The target is a bacterial SnoaL-like domain-containing protein.

Target sequence: MDAAEIVTAYWKAARARDWAGFGELLADDVVYELPQTRERVRGREAYVRFNAEYPGDWDIEPIRITGDARHAASWMRFTVDGAEQTQVGFFELDDTGRIARIADFWPTPYEPPLGREHLVERY

Starting nanobody, numbered sequentially along the chain: EVQLVESGGGVVQPGGSLRLSCVASRIDIRYHSMAWYRQTPGNQRDWLATIDHGGDTKYADSVKGRFTVSRDNAKNTVYLQMNSLRPEDTALYYCRDSNRGYWGQGTLVTVSS

Predicted structure:
Amino acid sequence: MDAAEIVTAYWKAARARDWAGFGELLADDVVYELPQTRERVRGREAYVRFNAEYPGDWDIEPIRITGDARHAASWMRFTVDGAEQTQVGFFELDDTGRIARIADFWPTPYEPPLGREHLVERY
Amino acid sequence: EVQLVESGGGVVQPGGSLRLSCVASRIDIRYHSMAWYRQTPGNQRDWLATIDHGGDTKYADSVKGRFTVSRDNAKNTVYLQMNSLRPEDTALYYCRDSNRGYWGQGTLVTVSS
Repeated sequence: MDAAEIVTAYWKAARARDWAGFGELLADDVVYELPQTRERVRGREAYVRFNAEYPGDWDIEPIRITGDARHAASWMRFTVDGAEQTQVGFFELDDTGRIARIADFWPTPYEPPLGREHLVERY
Repeated sequence: EVQLVESGGGVVQPGGSLRLSCVASRIDIRYHSMAWYRQTPGNQRDWLATIDHGGDTKYADSVKGRFTVSRDNAKNTVYLQMNSLRPEDTALYYCRDSNRGYWGQGTLVTVSS
């Protein structure tokens, strides 16, 4: 399987709350990073717990997952409390085909700067 | 340190009204979705209402038509107007920043005859 197929299975397991199957896709020494907060989680068990303890009745669906033999990126629709958010993630597999590195981003909407309305359309 | 502080809870008769406030500090909530939850002892927190950054609202069926969520971005504040209160609305009420996952400490609402 290429990295995109592994990351698709990863998100499917998370969505299903299948933490055993989720953990099987991870390297034992997986490193997960949140660059926006400069937080890091090391190790399969700690990272599974980090996800399992996220509160709320959330859901996650793919918009696009793409990758090659070793690296993938995900663009996900995250829903919690009835409101959508965007997740963007970057994944790297190890030599055994398990997820070894994750960089996770949670962009927030913001007001565009004034002065470029003639160049864009709003959607 | 980020804080969400709820206020406005109290004791009210059935059929009465209360307005809860949630003031955020050290975080700008203007572009965030903000939610209200409630909790009774021994139970999980129940989602009640959400207002997104554009002002669109959603409600749990149990409170639809009785509760109204609103926001005042200039005051970094979210409100829950609760009307036609019932004894089953007795709970600890929490504000949540749905984008960042922050919780307030809660404000107690008691509806008793």

All structures and binding effects here are model predictions, and experiments might show otherwise.

Problem: In the starting binder, Ser33 in CDR1 grazes target Ala83, and Asn99 in CDR3 packs against target Gln85. What do the substitutions S33N and N99Y do?

Solution: The design ranks lower, so the starting binder remains the incumbent. No reliable pose emerges; either larger side chain might crowd the interface.

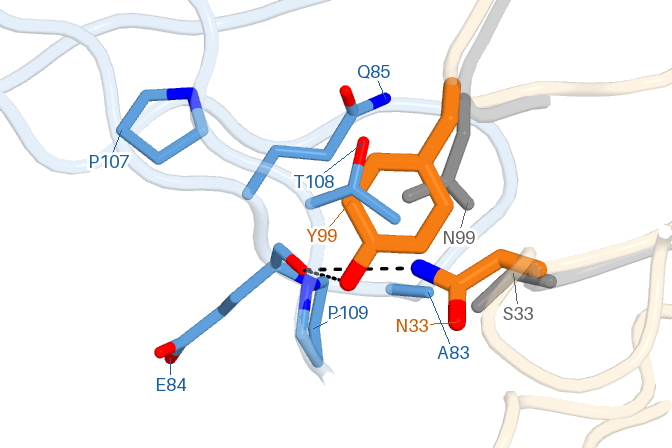
S33N and N99Y near target Ala83 and Gln85, with old side chains gray, new ones orange and target residues blue. Dashes in these pictures mark polar contacts in a single prediction; the text goes by what most predictions agree on, which may be fewer bonds.

Problem: The binder's His53, in CDR2, rests on target Pro109, while Ser33 skims target Ala83. How does S33T with H53Y fare?

Solution: It underperforms in silico and is dropped. Tyrosine often packs well on proline, but this complex is too uncertain to show why the pair falls short.

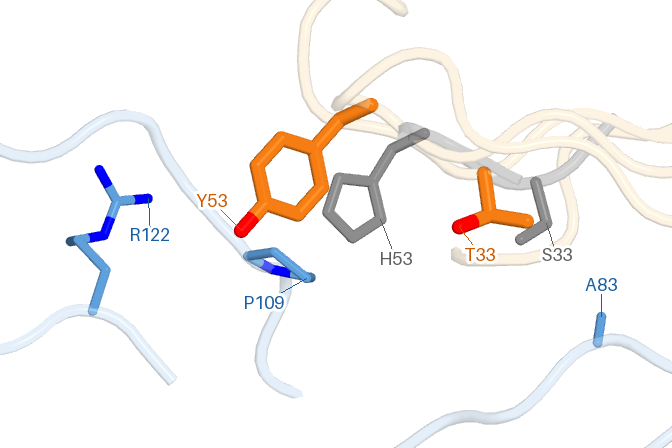
S33T and H53Y near target Ala83 and Pro109.

Problem: Tyr31 in CDR1 lies against target Pro109, Tyr110 and Glu111, sharing Pro109 with the binder's His53. What follows from Y31H and H53S?

Solution: Predicted affinity is about unchanged, and the incumbent stays. His31 keeps the packing and hydrogen-bonds to the backbone of target Glu111, while Ser53 makes no lasting contact. A gain and a loss may cancel, or both may matter little.

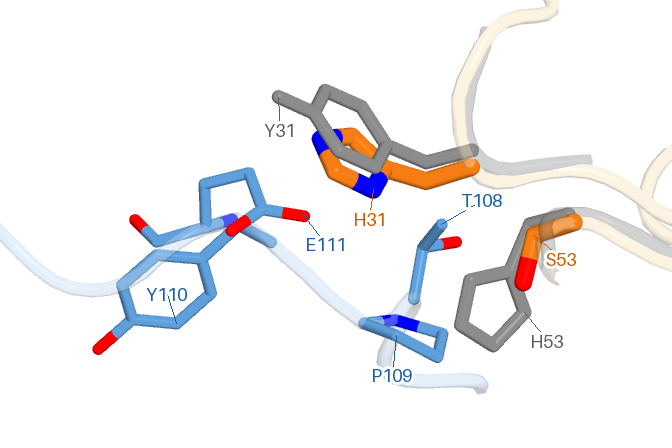
Y31H and H53S beside target Pro109, Tyr110 and Glu111.

Problem: In CDR2, Thr50 and Lys58 pack on target Asp81 and Gly82 respectively, each hydrogen-bonding to its partner's backbone. What happens with T50G and K58F?

Solution: The design ranks higher and becomes the incumbent, carrying both substitutions forward. Gly50 only brushes target Asp81, Phe58 covers target Gly82 and Ala83, and the binder's Arg100 loses its hydrogen bond to the backbone of target Trp106. Extra room or broader packing may outweigh the lost bonds, but neither substitution is tested alone.

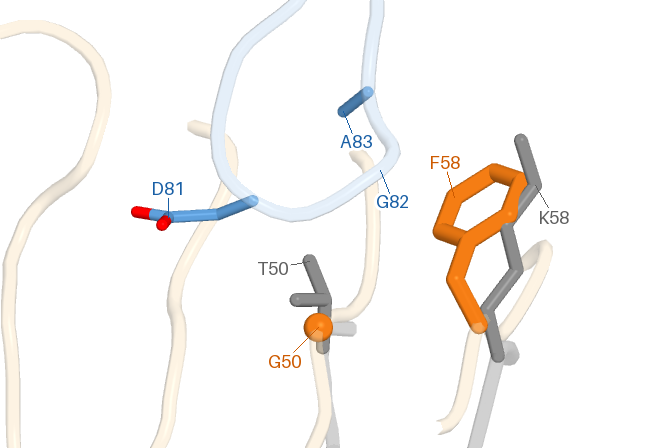
T50G and K58F beside target Asp81, Gly82 and Ala83.

Problem: Phe58 now covers target Gly82 and Ala83, and Asn99 just reaches target Gln85 and Thr108. How do F58G and N99R compare?

Solution: Predicted affinity decreases sharply, and the pair is discarded. The pose is uncertain, but glycine offers no side chain for packing, and arginine, like tyrosine earlier, may be too large at position 99.

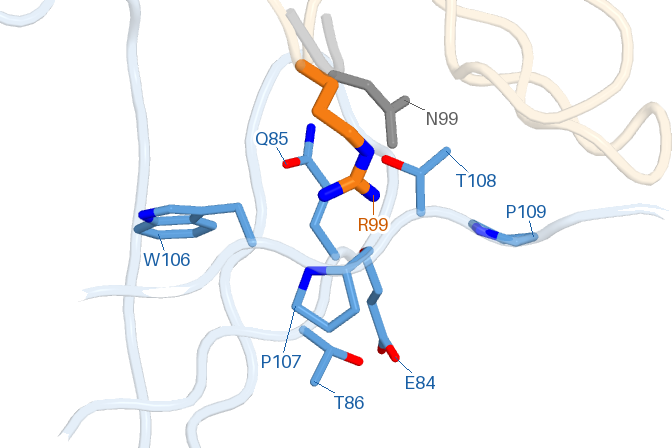
N99R near target Gln85 and Thr108, overlaid on the earlier pose.

Problem: Ala35 in CDR1 sits against target Asp81, and Asp52 in CDR2 grazes target Ala83. What is the effect of A35L and D52Y?

Solution: This design is expected to be a much weaker binder and is set aside. It has no dependable pose, perhaps because the added bulk leaves too little room for the target's Asp81 loop.

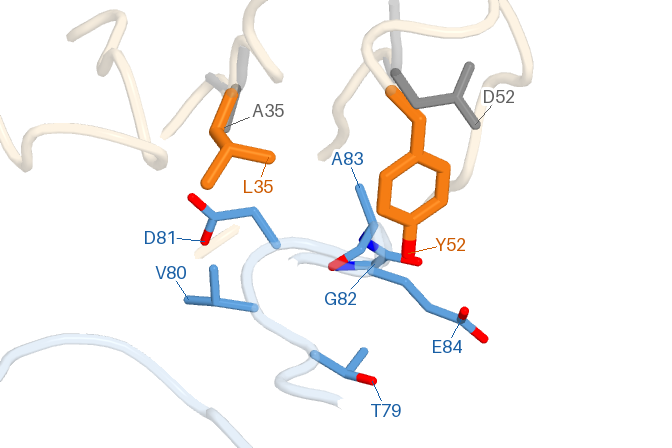
A35L and D52Y near target Asp81 and Ala83, overlaid on the earlier pose.

Problem: Tyr31 packs along target Pro109 to Glu111 and hydrogen-bonds to the latter, while Arg100 in CDR3 hydrogen-bonds to target Thr108. What about Y31Q with R100P?

Solution: The design ranks far lower, leaving the incumbent in place. No trustworthy pose is found. Glutamine lacks a ring for packing, and proline cannot donate a hydrogen bond and may distort CDR3, so either could be responsible.

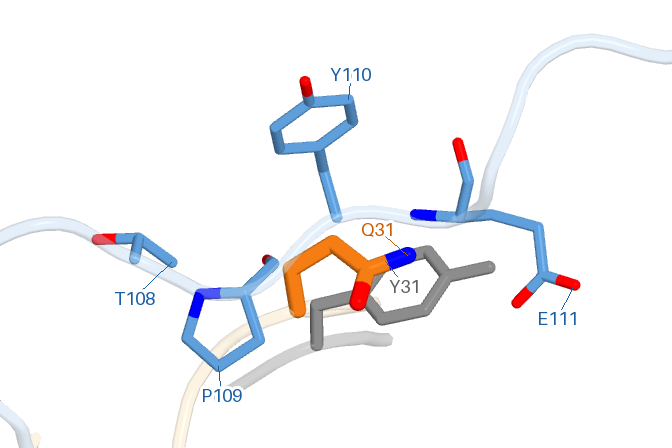
Y31Q beside target Pro109, Tyr110 and Glu111.

Problem: Ser33 lightly touches target Ala83, and Ala35 meets target Asp81. How does the binder respond to S33D and A35D?

Solution: The pair is predicted to impair binding severely and is not kept. Without a reliable pose, repulsion between the new carboxylates and target Asp81 is only a plausible explanation.

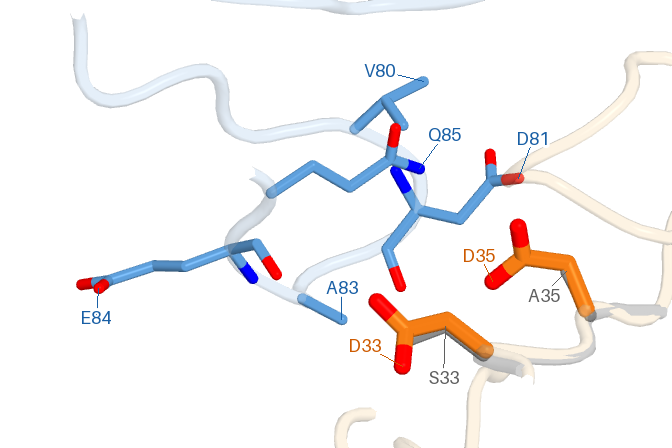
S33D and A35D near target Asp81 and Ala83, overlaid on the earlier pose.

Problem: Arg30 in CDR1 forms a salt bridge with target Glu111, and Gly101 in CDR3 has no stable partner. What do R30K and G101N do?

Solution: Predicted affinity increases greatly, and both substitutions enter the new incumbent. Lys30 holds no steady contact, but Asn101 packs against target Tyr54 and Pro55. The binder's Arg96 also gains packing on that proline and a hydrogen bond to its backbone. A closer fit to this loop may explain the gain, though the pair's effects cannot be separated.

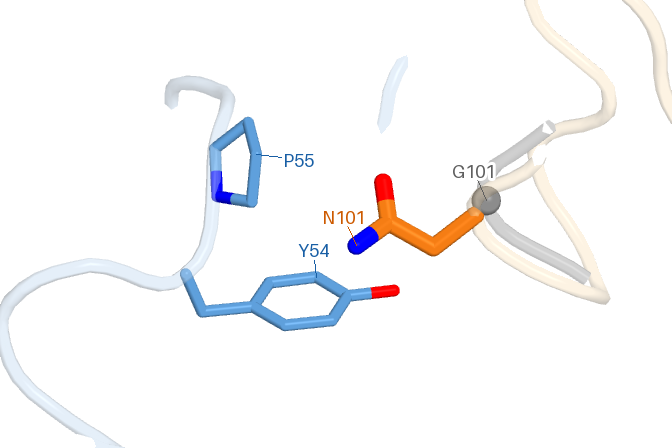
G101N beside target Tyr54 and Pro55.

Problem: Tyr31 lines target Pro109 to Glu111, hydrogen-bonding to the glutamate, and Phe58 lies over target Gly82 and Ala83. Where do Y31H and F58K place the design?

Solution: It ranks about level with the incumbent, which is retained. His31 preserves the packing without the hydrogen bond, and Lys58 packs on target Gly82 and bonds to its backbone. Both positions seem to allow alternatives, so phenylalanine's earlier contribution remains unclear.

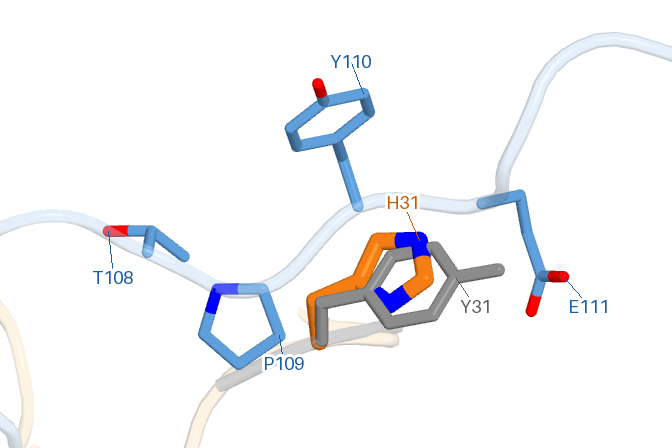
Y31H beside target Pro109, Tyr110 and Glu111.

Problem: Arg96 in CDR3 forms a salt bridge with target Asp81, packs on target Pro55 and hydrogen-bonds to its backbone. Phe58 covers target Gly82 and Ala83. What comes of F58L and R96K?

Solution: The design underperforms badly in silico and is dropped. Its pose is unresolved. Lysine keeps the charge but lacks arginine's broad guanidinium group, which may be needed to span both target loops.

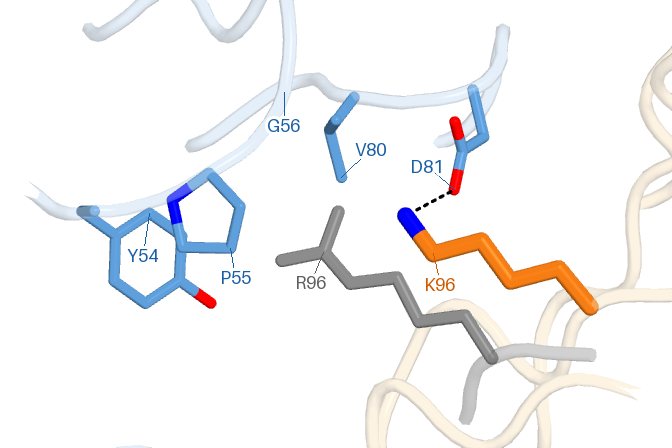
R96K near target Pro55 and Asp81.

Problem: The binder's Ala35 and Arg96 both contact target Asp81, and Arg96 also holds target Pro55. What if A35K is combined with R96L?

Solution: A much weaker binder is expected, so the incumbent stands. No convincing pose appears. Leucine cannot form the salt bridge, and a lysine in alanine's small space may be unable to take it over.

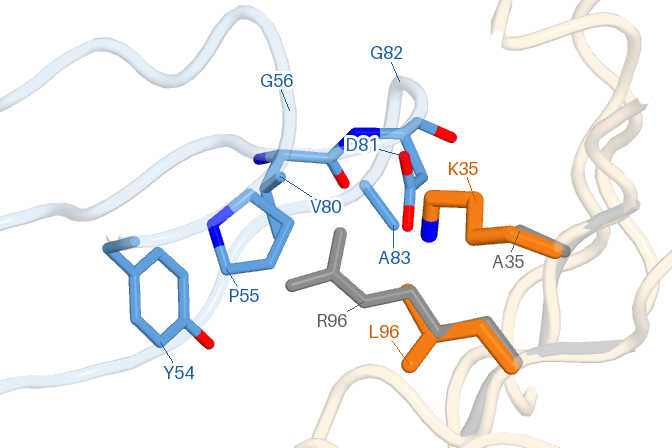
A35K and R96L near target Pro55 and Asp81, overlaid on the earlier pose.

Problem: Ser98 in CDR3 packs against and hydrogen-bonds to target Asp81, while its backbone bonds to target Gln85. Arg100 hydrogen-bonds to target Thr108. How do S98T and R100K fare?

Solution: The design ranks far lower and is discarded. Yet Thr98 keeps serine's contacts and adds packing on target Val80, and Lys100 still bonds to target Thr108. The contacts do not explain this loss.

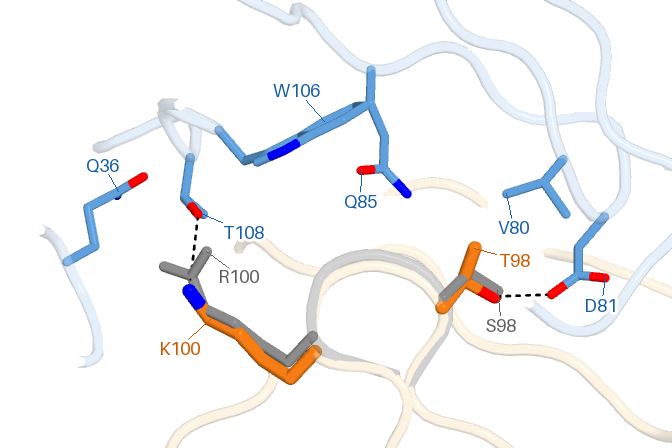
S98T and R100K near target Val80, Asp81, Gln85 and Thr108.

Problem: Phe58 rests on target Gly82 and Ala83, and Ser98 hydrogen-bonds to target Asp81 and Gln85. What is the result of F58E and S98R?

Solution: Predicted affinity decreases steeply, and neither is adopted. The binder cannot be placed reliably. Arginine complements the charge of target Asp81 but may not fit where serine does, while glutamate brings negative charge nearby.

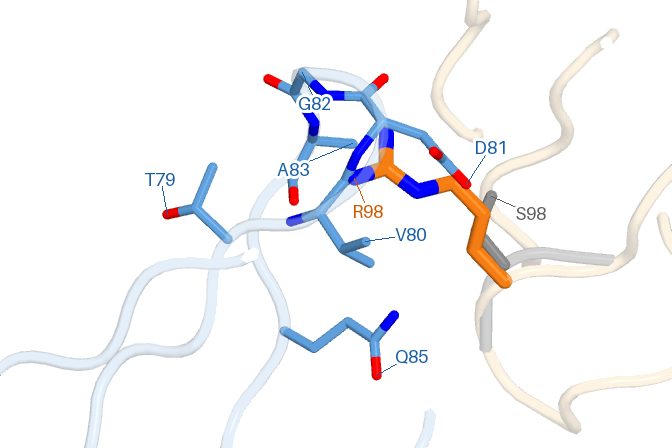
S98R near target Asp81 and Gln85, overlaid on the earlier pose.

Problem: Arg96 links target Pro55 and Asp81, with Phe58 on target Gly82 and Ala83. What do F58K and R96M do together?

Solution: They are predicted to impair binding greatly and are left behind. The pose is uncertain, but Lys58 was tolerated alongside His31, so suspicion falls on Met96, which offers length without charge or a side-chain hydrogen-bond donor.

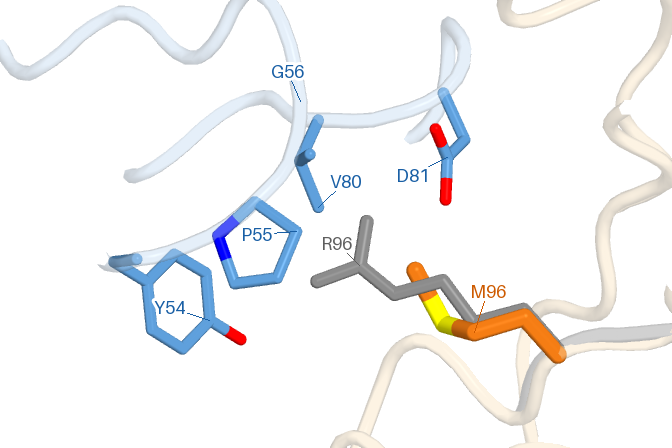
R96M near target Pro55 and Asp81, overlaid on the earlier pose.

Problem: Ala35 abuts target Asp81, and Phe58 contacts neighboring Gly82 and Ala83. How does A35P with F58A compare?

Solution: It falls far behind the incumbent in silico, with no dependable pose, and is dropped. Proline may disturb the binder's strand, and alanine offers less packing surface.

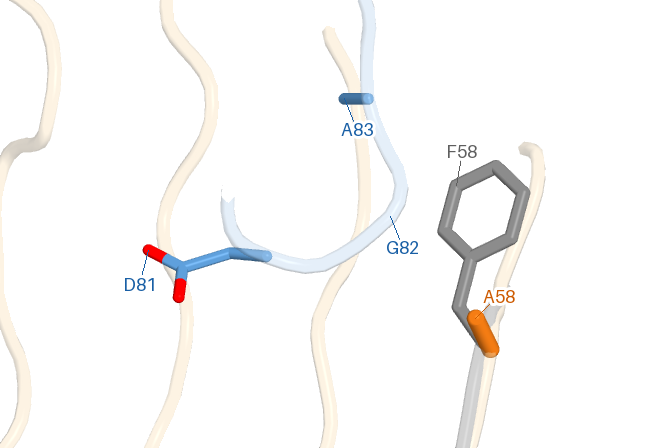
F58A near target Gly82 and Ala83, overlaid on the earlier pose.

Problem: Arg96 engages target Pro55 and Asp81, and Arg100 hydrogen-bonds to target Thr108. What follows from R96K and R100Q?

Solution: The design ranks far lower and is not kept. Lys96 retains the salt bridge but loses target Pro55, as does the binder's Trp103, and Gln100 has no steady partner. Asn101 trades packing on target Tyr54 for a hydrogen bond, and Lys30 gains a salt bridge to target Glu111. Charge alone seems insufficient at position 96, although losing Arg100 may also contribute.

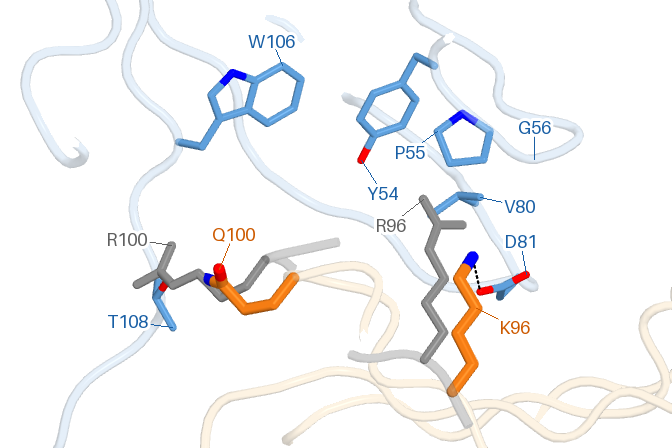
R96K and R100Q near target Pro55, Asp81 and Thr108.

Problem: Tyr31 packs on target Pro109 to Glu111 and hydrogen-bonds to the glutamate, while Arg96 spans target Pro55 and Asp81. What happens with Y31F and R96I?

Solution: Predicted affinity decreases markedly, so the incumbent holds. No reliable pose results. Phenylalanine keeps a ring, as the tolerated histidine did, making the uncharged Ile96 the likelier cause.

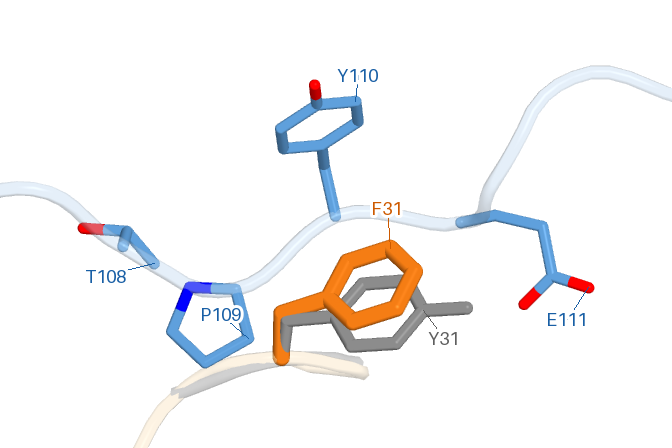
Y31F near target Pro109, Tyr110 and Glu111, overlaid on the earlier pose.

Problem: Phe58 packs on target Gly82 and Ala83, and Arg96 pairs with target Asp81 while holding target Pro55. What is the effect of F58G and R96D?

Solution: This is expected to be a far weaker binder and is discarded. The pose is unresolved, but glycine removes packing, and aspartate probably turns attraction to target Asp81 into repulsion.

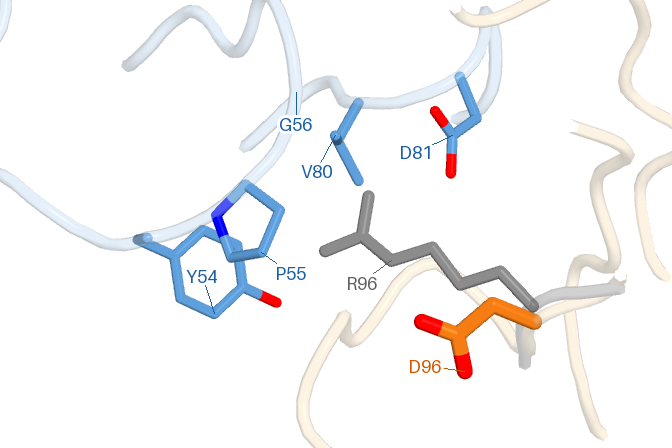
R96D near target Pro55 and Asp81, overlaid on the earlier pose.

The best design overall carries R30K, T50G, K58F and G101N. It ranks far higher than the starting nanobody, and its interface is predicted with confidence.

Final sequence: EVQLVESGGGVVQPGGSLRLSCVASRIDIKYHSMAWYRQTPGNQRDWLAGIDHGGDTFYADSVKGRFTVSRDNAKNTVYLQMNSLRPEDTALYYCRDSNRNYWGQGTLVTVSS

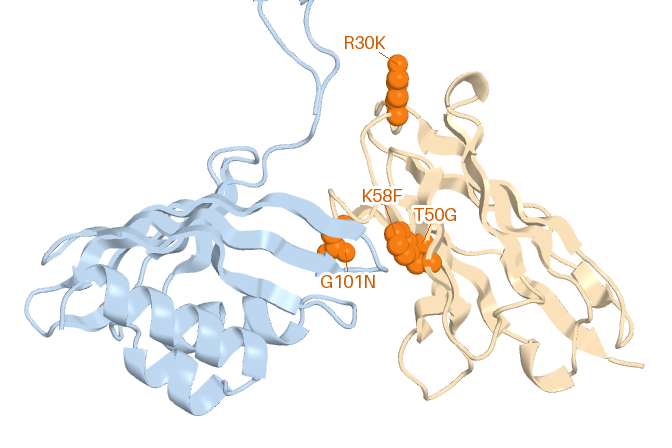
The final complex, with the target pale blue, the binder pale orange and side chains that differ from the start as orange spheres.

The predictions favor a binder that surrounds target Asp81 with a small Ala35, hydrogen bonds from Tyr37 and Ser98, packing from Trp47 and a salt bridge from Arg96. That arginine also joins the binder's Asn101 and Trp103 in holding the target's Tyr54–Pro55 loop. Against target Pro109 to Glu111, the predictions favor a ring at position 31, either tyrosine or histidine. Over target Gly82, phenylalanine or lysine serves at position 58, alongside Gly50, while Arg100 supplies a hydrogen bond to target Thr108.

The predictions argue against replacing Arg96, even with lysine, against added bulk or negative charge around target Asp81, and against altering Ala35 or the binder's Ser98 to Arg100 stretch. Because the substitutions come in pairs, these preferences are inferences, best supported where several different replacements point the same way, as at positions 35 and 96.